Design review of a minibinder against a DUF2935 domain-containing protein from Bacilli

The binder covered a mostly helical surface of this Bacilli protein, where hydrophobic patches lay among polar and charged side chains. All structures and outcomes here were computed, not measured.

Target sequence: MNYWMNAIIDRLETAYRTRFNMKASLVFLNDAHQDSIELVKQMGSEANQDCKEFLDLFMSTRDLFIQQLVDRYPSNYHDVEVQIEKLKTYSI

Starting binder, 63 residues: MPAARRRRFGLSPEERRRVARKAERWSRDLRRLLAGDSDPSPEELLAIKRRMDEFLRLAFGDD

The two are predicted to dock like this:
Amino acid sequence: MNYWMNAIIDRLETAYRTRFNMKASLVFLNDAHQDSIELVKQMGSEANQDCKEFLDLFMSTRDLFIQQLVDRYPSNYHDVEVQIEKLKTYSI
Amino acid sequence: MPAARRRRFGLSPEERRRVARKAERWSRDLRRLLAGDSDPSPEELLAIKRRMDEFLRLAFGDD
Repeated sequence: MNYWMNAIIDRLETAYRTRFNMKASLVFLNDAHQDSIELVKQMGSEANQDCKEFLDLFMSTRDLFIQQLVDRYPSNYHDVEVQIEKLKTYSI
Repeated sequence: MPAARRRRFGLSPEERRRVARKAERWSRDLRRLLAGDSDPSPEELLAIKRRMDEFLRLAFGDD
């Protein structure tokens, strides 16, 4: 189980739970962003395929989340929740 | 070869550390902004998204 993948997932879940407070959720997204930089630093140039797929899905999830904040349309957060659950499959 | 092309196929350890330091400073600045009284505007939110993408893509490379 990768420490940084779990940290990113925890930050995303916390951001999701606070999604109606824009500044709070952005703080947690910012923490997830820093954790993702730490993950890349640990993986080096030999990062495995699962790490690359995890990071791609994380970036997609983060971008979708921020777009929901821009659009102020909370009905689209279900897709964010689905993607967070998919991220959990990489930490097995 | 242009430096941007080499970043697409991976960064040296020194280049990764440099990107990580810039990202850390940017994240501290963002946290300070978020501690303020007003919410970010839609334009600021899109800029935040773009910066996070730029830092992670540089740190991650094309692999």

The binder's second helix lay along target Leu26, Asn30 and Gln34, and its third ran from target Val70 past Arg62 to Leu55. Each variant was made from the best design so far, the incumbent. Mutated residues are always the binder's.

1. Ser27Gly + Phe60Tyr. Ser27 hydrogen-bonded to target Asn30 and Gln34, and Phe60 rested on target Leu55. The pair was predicted to be roughly affinity-neutral, and the starting design stayed. Gly27 kept only a backbone bond to Asn30, while Tyr60 added packing and hydrogen bonds to target Asp56 and the Lys52 backbone. Losses and gains may have cancelled.

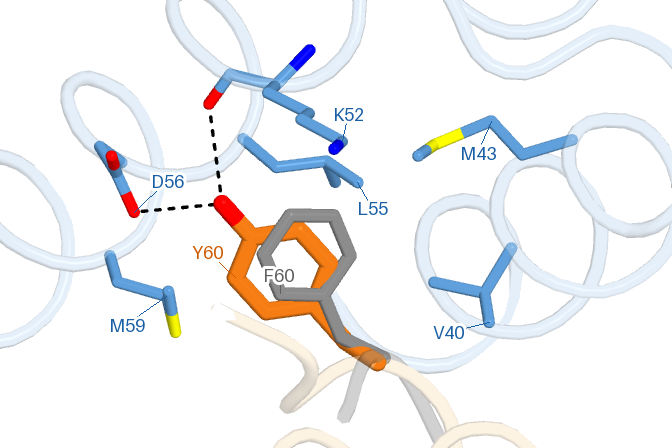
Phe60Tyr near target Lys52, Leu55 and Asp56, with the old side chain gray, the new one orange and target residues blue. The close-ups each come from a single predicted structure, whose polar contacts are dashed; the text follows the consensus of the predictions, so the two can differ.

2. Leu58Glu. Leu58, in the third helix, had no steady contact with the target. Next to the incumbent, this variant was predicted to bind better, and it took over. Glu58 made no steady contact either. Binder Ser38 gained a backbone bond to target Lys23 while Trp26 and Ser27 lost interactions, which did not clearly explain the improvement.

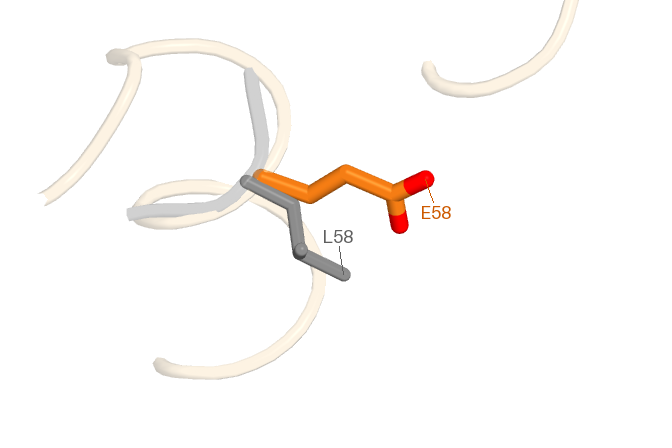
Leu58Glu, with no target residue close enough to draw.

3. Val19Phe + Pro42Asp. Val19 had no stable target partner, and Pro42 grazed target Val70. Predicted binding fell sharply, and the model could not place the binder reliably. Extra bulk in the second helix or loss of proline at the start of the third may have disturbed the fold.

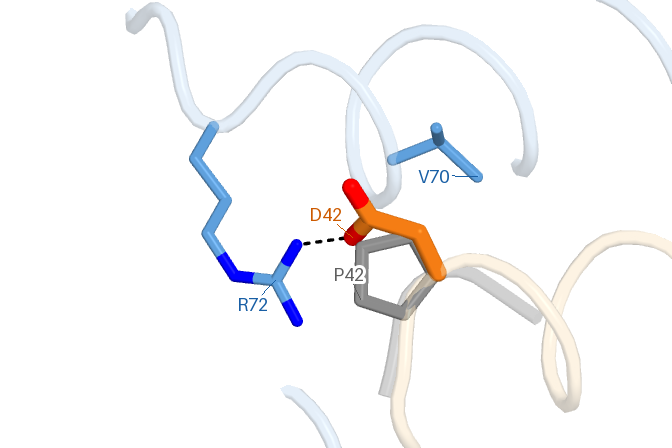
Pro42Asp near target Val70 and Arg72.

4. Lys49Glu. Lys49 lay against target Ile66 and formed a salt bridge with Asp63, close to Arg62. Benchmarked against the incumbent, the variant ranked far lower for predicted binding. No dependable complex emerged, probably because the shorter, negative side chain turned attraction to Asp63 into repulsion.

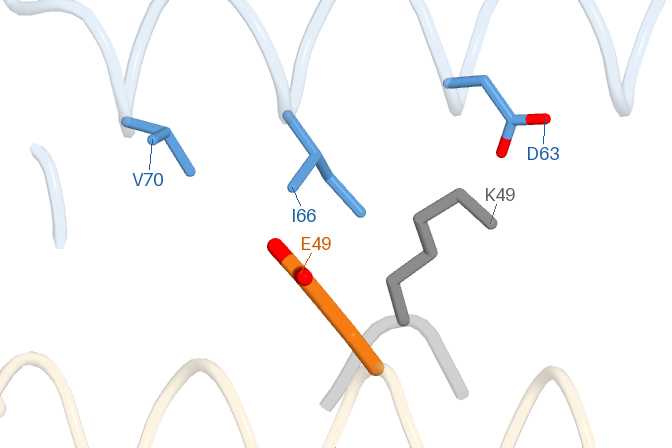
Lys49Glu overlaid on the incumbent's pose, near target Asp63, Ile66 and Val70.

5. Phe9Trp + Leu30Asn. Phe9, in a loop, brushed target Glu46, and Leu30 packed against target Asn30. The pair appeared strongly detrimental to modelled binding, leaving the docking uncertain. Asparagine may have weakened hydrophobic packing around position 30, although the larger tryptophan could also have been responsible.

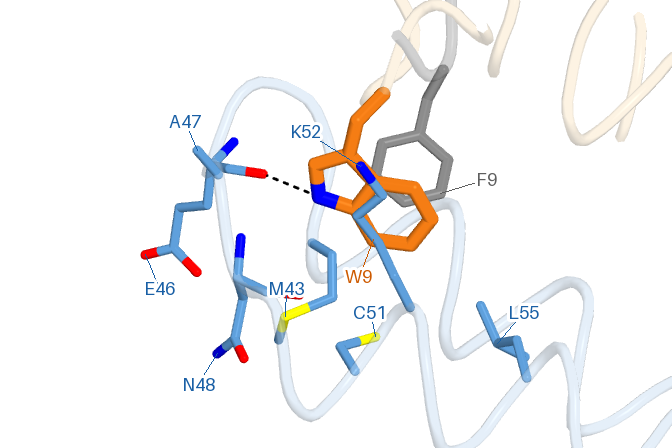
Phe9Trp near target Glu46, Lys52 and Leu55.

6. Asp39Asn + Ala59Gln. Asp39 touched target Met22, and Ala59 touched target Val40. The computed effect was strongly affinity-reducing. Both replacements kept those partners, and binder Arg16 traded packing on target Lys41 for a bond to the Val40 backbone. These small shifts did not account for the drop.

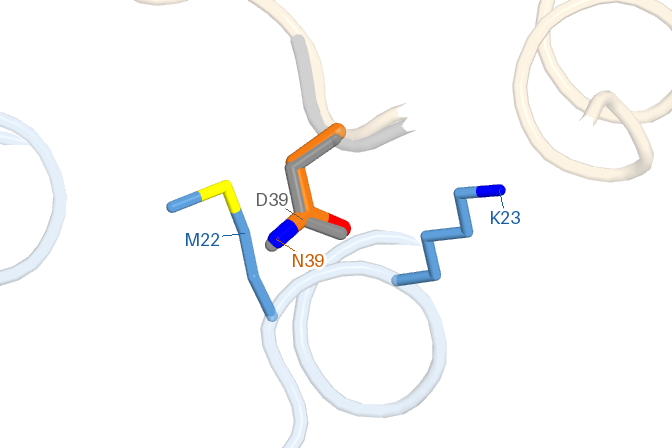
Asp39Asn beside target Met22 and Lys23.

7. Phe9Tyr + Phe60His. Phe9 skimmed target Glu46, and Phe60 sat on target Leu55. This variant was expected to bind worse than the incumbent. Tyr9 made only glancing contacts, and His60 left Leu55 for target Val40. A smaller, more polar ring may have covered this hydrophobic patch poorly, but its effect was not isolated.

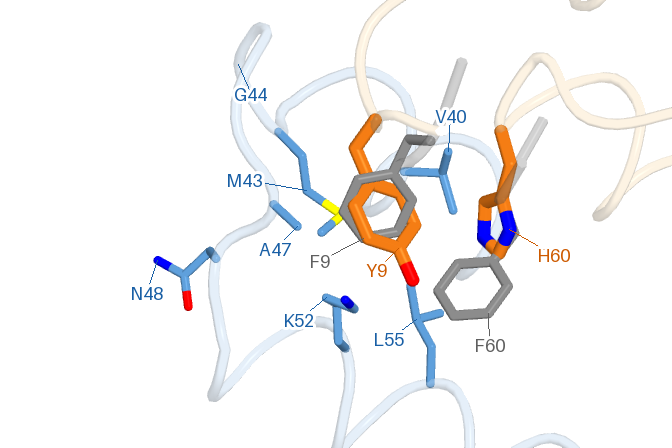
Phe9Tyr + Phe60His near target Val40, Met43, Lys52 and Leu55.

8. Leu34Tyr + Pro40Phe. Leu34 covered target Leu26 and Val27, and Pro40, in the loop after the second helix, also met Leu26. Predicted binding went down steeply, with no trustworthy placement. Two aromatic rings plausibly crowded a patch that had accommodated smaller aliphatic side chains.

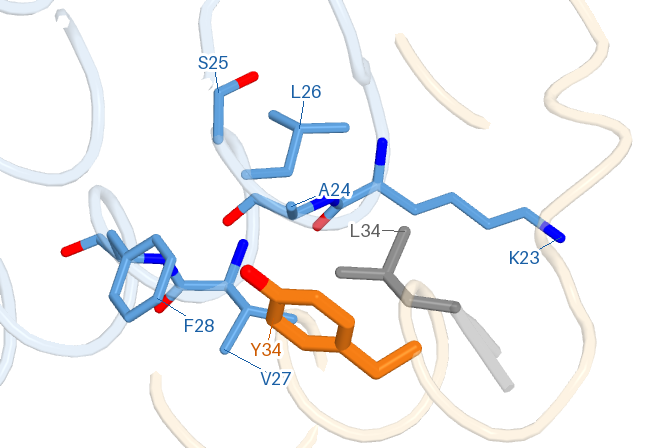
Leu34Tyr overlaid on the incumbent's pose, near target Lys23, Leu26 and Val27.

9. Asp53Asn. Asp53 formed a salt bridge with target Arg62 but sat near the like-charged Asp63. The variant ranked about equally for computed binding and was not kept. Asn53 hydrogen-bonded to both residues and packed against target Met59. The neutral amide seemed to give up an attraction and a repulsion together.

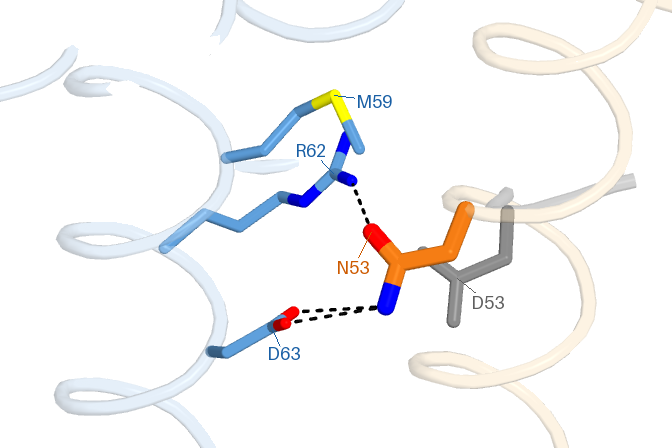
Asp53Asn beside target Met59, Arg62 and Asp63.

10. Leu56Tyr. Leu56 nestled among target His33, Ser36, Ile37 and Met59. The mutation appeared highly detrimental to predicted binding. Tyr56 hydrogen-bonded to Ser36 and reached target Phe58 but lost Ile37. The long, flat ring probably fitted this site less well than leucine, despite the added bond.

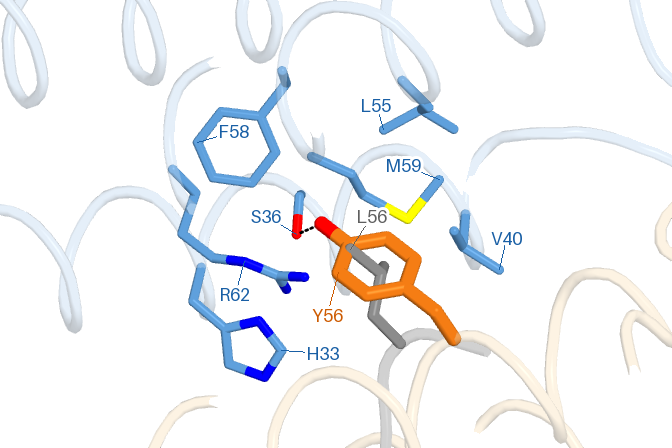
Leu56Tyr among target His33, Ser36, Phe58 and Met59.

11. Ala23Thr. Ala23 lightly touched target His33, Gln34 and Ile37. The mutation was predicted to be strongly affinity-reducing. Thr23 pressed against Gln34, while binder Ser27 lost its packing there and Ala20 lost target Lys41. A branched side chain may have kept the second helix from settling close to the target.

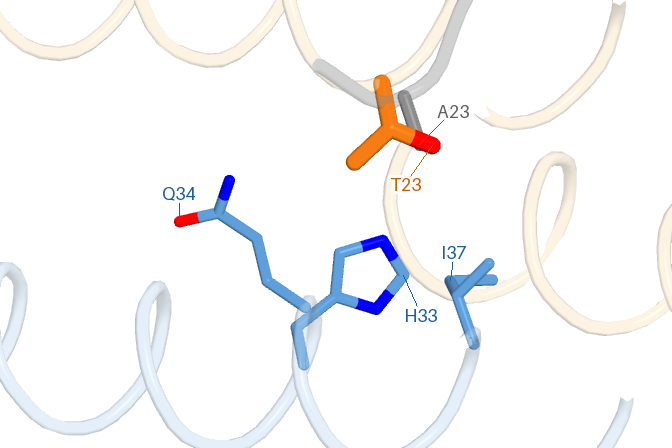
Ala23Thr facing target His33, Gln34 and Ile37.

12. Pro40Trp. Pro40 lay on target Leu26. Next to the incumbent, the variant was modelled as binding far worse, and its position on the target was unresolved. This single mutation suggested that the loop needed proline's compactness or rigidity, consistent with the earlier variant carrying phenylalanine here.

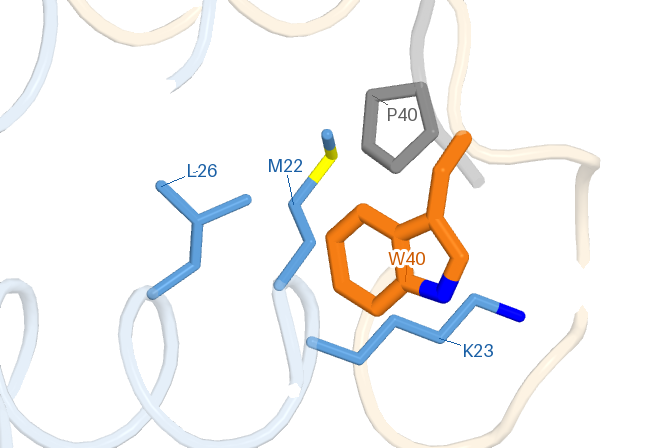
Pro40Trp overlaid on the incumbent's pose, near target Met22, Lys23 and Leu26.

13. Met1Ser + Phe60Met. Met1 made no lasting target contact, and Phe60 leaned on target Leu55. Predicted binding went up, and this variant became the incumbent, retaining Glu58. Ser1 also lacked a steady partner, whereas Met60 spanned target Val40 and Leu55. A flexible hydrophobic chain plausibly suited that patch, although Ser1 could have contributed.

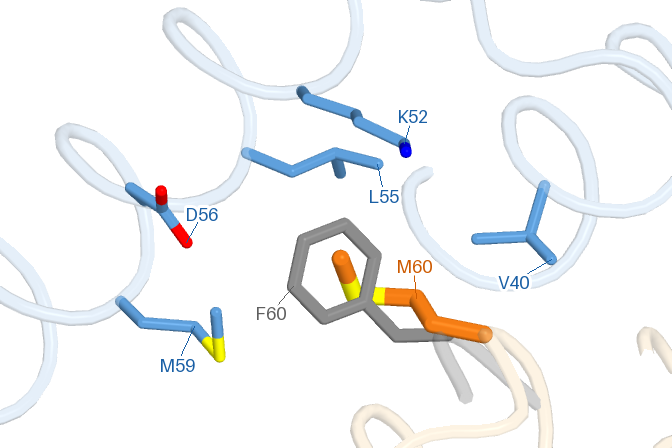
Phe60Met near target Val40, Leu55 and Met59.

14. Ser38Pro + Lys49Phe. Ser38 grazed target Lys23, and Lys49 lay across target Asp63 and Ile66. Against the incumbent, the variant ranked far lower for predicted binding and gave no reliable complex. Phenylalanine removed the positive charge beside Asp63, and proline may have distorted the loop; either could have caused the loss.

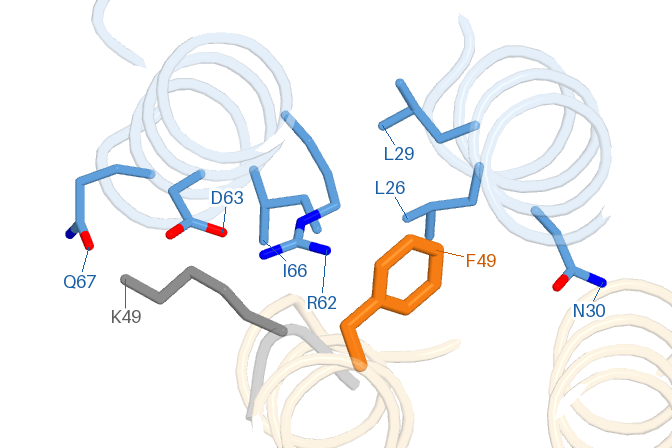
Lys49Phe overlaid on the incumbent's pose, near target Arg62, Asp63 and Ile66.

15. Leu30Ala + Leu46Met. Leu30 contacted target Asn30, and Leu46 contacted target Val70. The pair appeared very unfavorable for computed binding, and the binder could not be docked with confidence. Alanine may have left a gap at position 30, though the methionine was never tested separately.

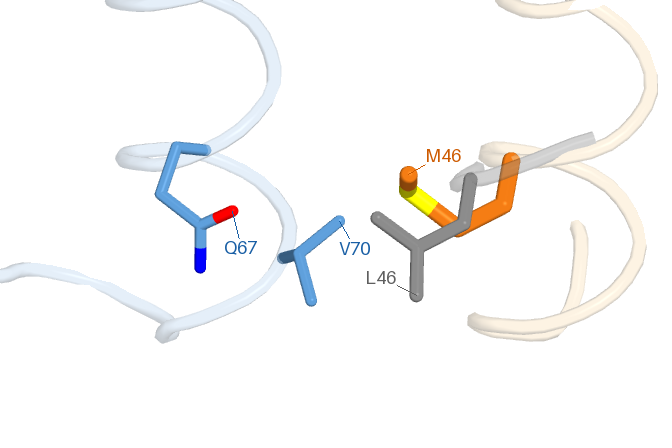
Leu46Met near target Gln67 and Val70.

16. Arg7Ala + Leu56Tyr. Arg7 sat near the like-charged target Lys52, and Leu56 packed among target Ser36, Ile37, Phe58 and Met59. The predicted effect was strongly affinity-reducing. Ala7 had no steady contact, and Tyr56 packed only against target Leu55 and Met59. Given its earlier result alone, the tyrosine was the likelier cause, and removing a repulsion did not compensate.

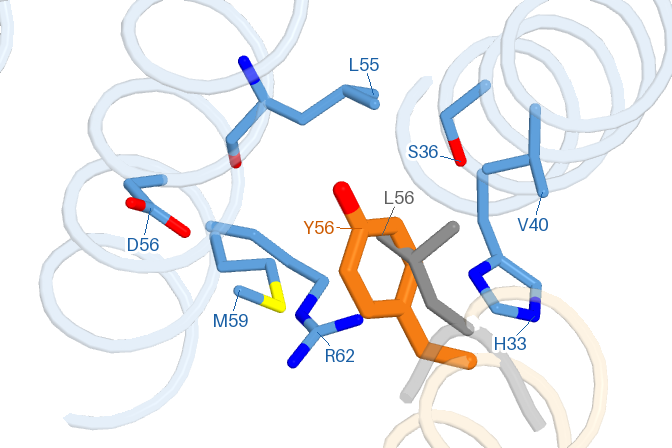
Leu56Tyr near target Ser36, Leu55 and Met59.

17. Leu30Tyr + Arg31Glu. Leu30 rested against target Asn30, and Arg31 formed a salt bridge with target Asp31. The variant was expected to bind far worse than the incumbent. Tyr30 kept Asn30 and bonded to the target Leu26 backbone, but Glu31 lost the bridge and binder Ser27 lost contacts. Charge reversal, added bulk or both may have been responsible.

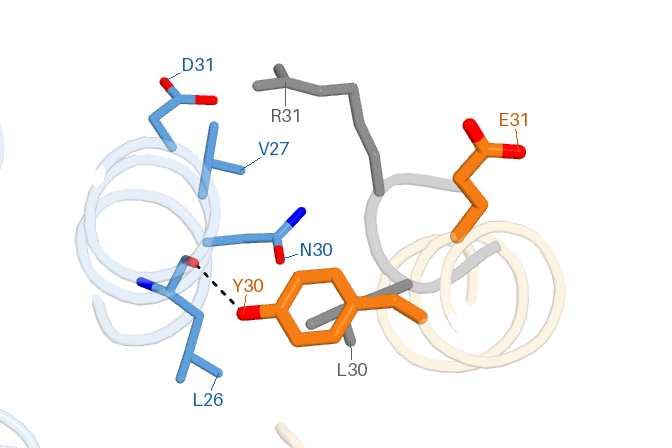
Leu30Tyr + Arg31Glu near target Leu26, Asn30 and Asp31.

18. Lys49Arg + Phe55Ile. Lys49 packed along target Asp63 and Ile66, and Phe55 just reached target His33 and Ile37. Predicted binding rose, and the variant became the incumbent. Arg49 kept the charge and packing while adding a hydrogen bond to target Gln67, and Ile55 settled on His33. Elsewhere, binder Arg8 paired with target Asp56, and Phe9 packed against target Val40 and Leu55. Any of these gains could have mattered, so neither mutation earned sole credit.

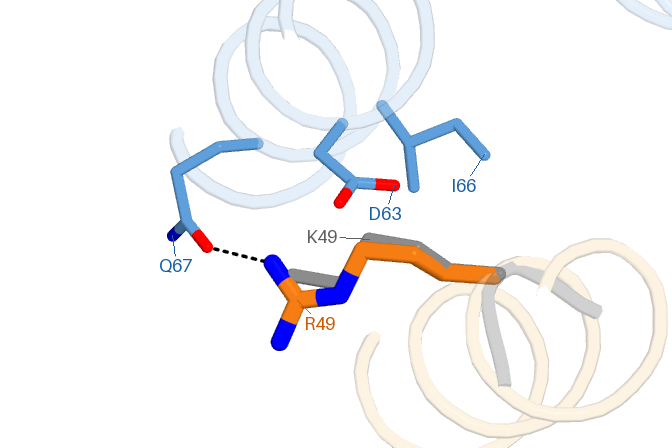
Lys49Arg beside target Asp63, Ile66 and Gln67.

The best design overall carried Met1Ser + Lys49Arg + Phe55Ile + Leu58Glu + Phe60Met. It had a confidently modelled interface and was predicted to bind far better than the start.

Final sequence: SPAARRRRFGLSPEERRRVARKAERWSRDLRRLLAGDSDPSPEELLAIRRRMDEILREAMGDD

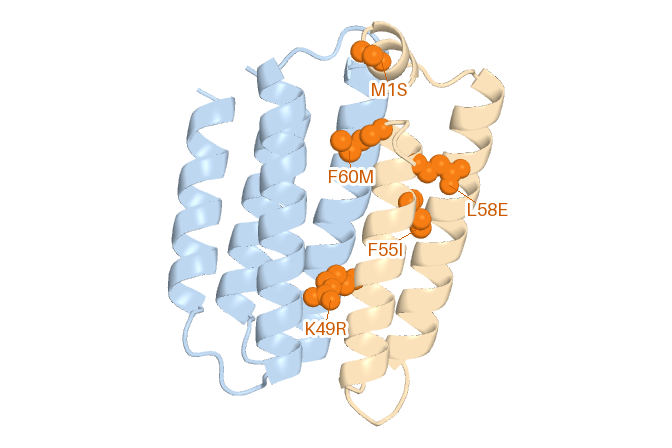
The final complex, with the target pale blue, the binder pale orange and side chains that differ from the start as orange spheres.

The predictions favored hydrophobic cover at both ends of the site. Binder Leu34, Pro40, Leu45 and Leu46 covered the patch formed by target Met22, Leu26, Leu69 and Val70, while Phe9 and Met60 covered target Val40 and Leu55. Between them, the models favored small Ala23 against target Gln34 and aliphatic Leu56 against target Ser36, Phe58 and Met59. Binder Met52 and Ile55 lay on target His33, and Leu30 on target Asn30, though leucine there was only ever replaced alongside another mutation.

Among polar positions, the predictions favored a long, positive side chain at binder position 49, beside target Asp63 and Gln67. Position 53 tolerated aspartate or asparagine opposite target Arg62, and glutamate was preferred to leucine at 58 for reasons that remained unclear. The clearest changes to avoid were a negative charge at 49, large aromatic rings at 40 and 56, and branching at 23, each of which sharply lowered predicted binding on its own.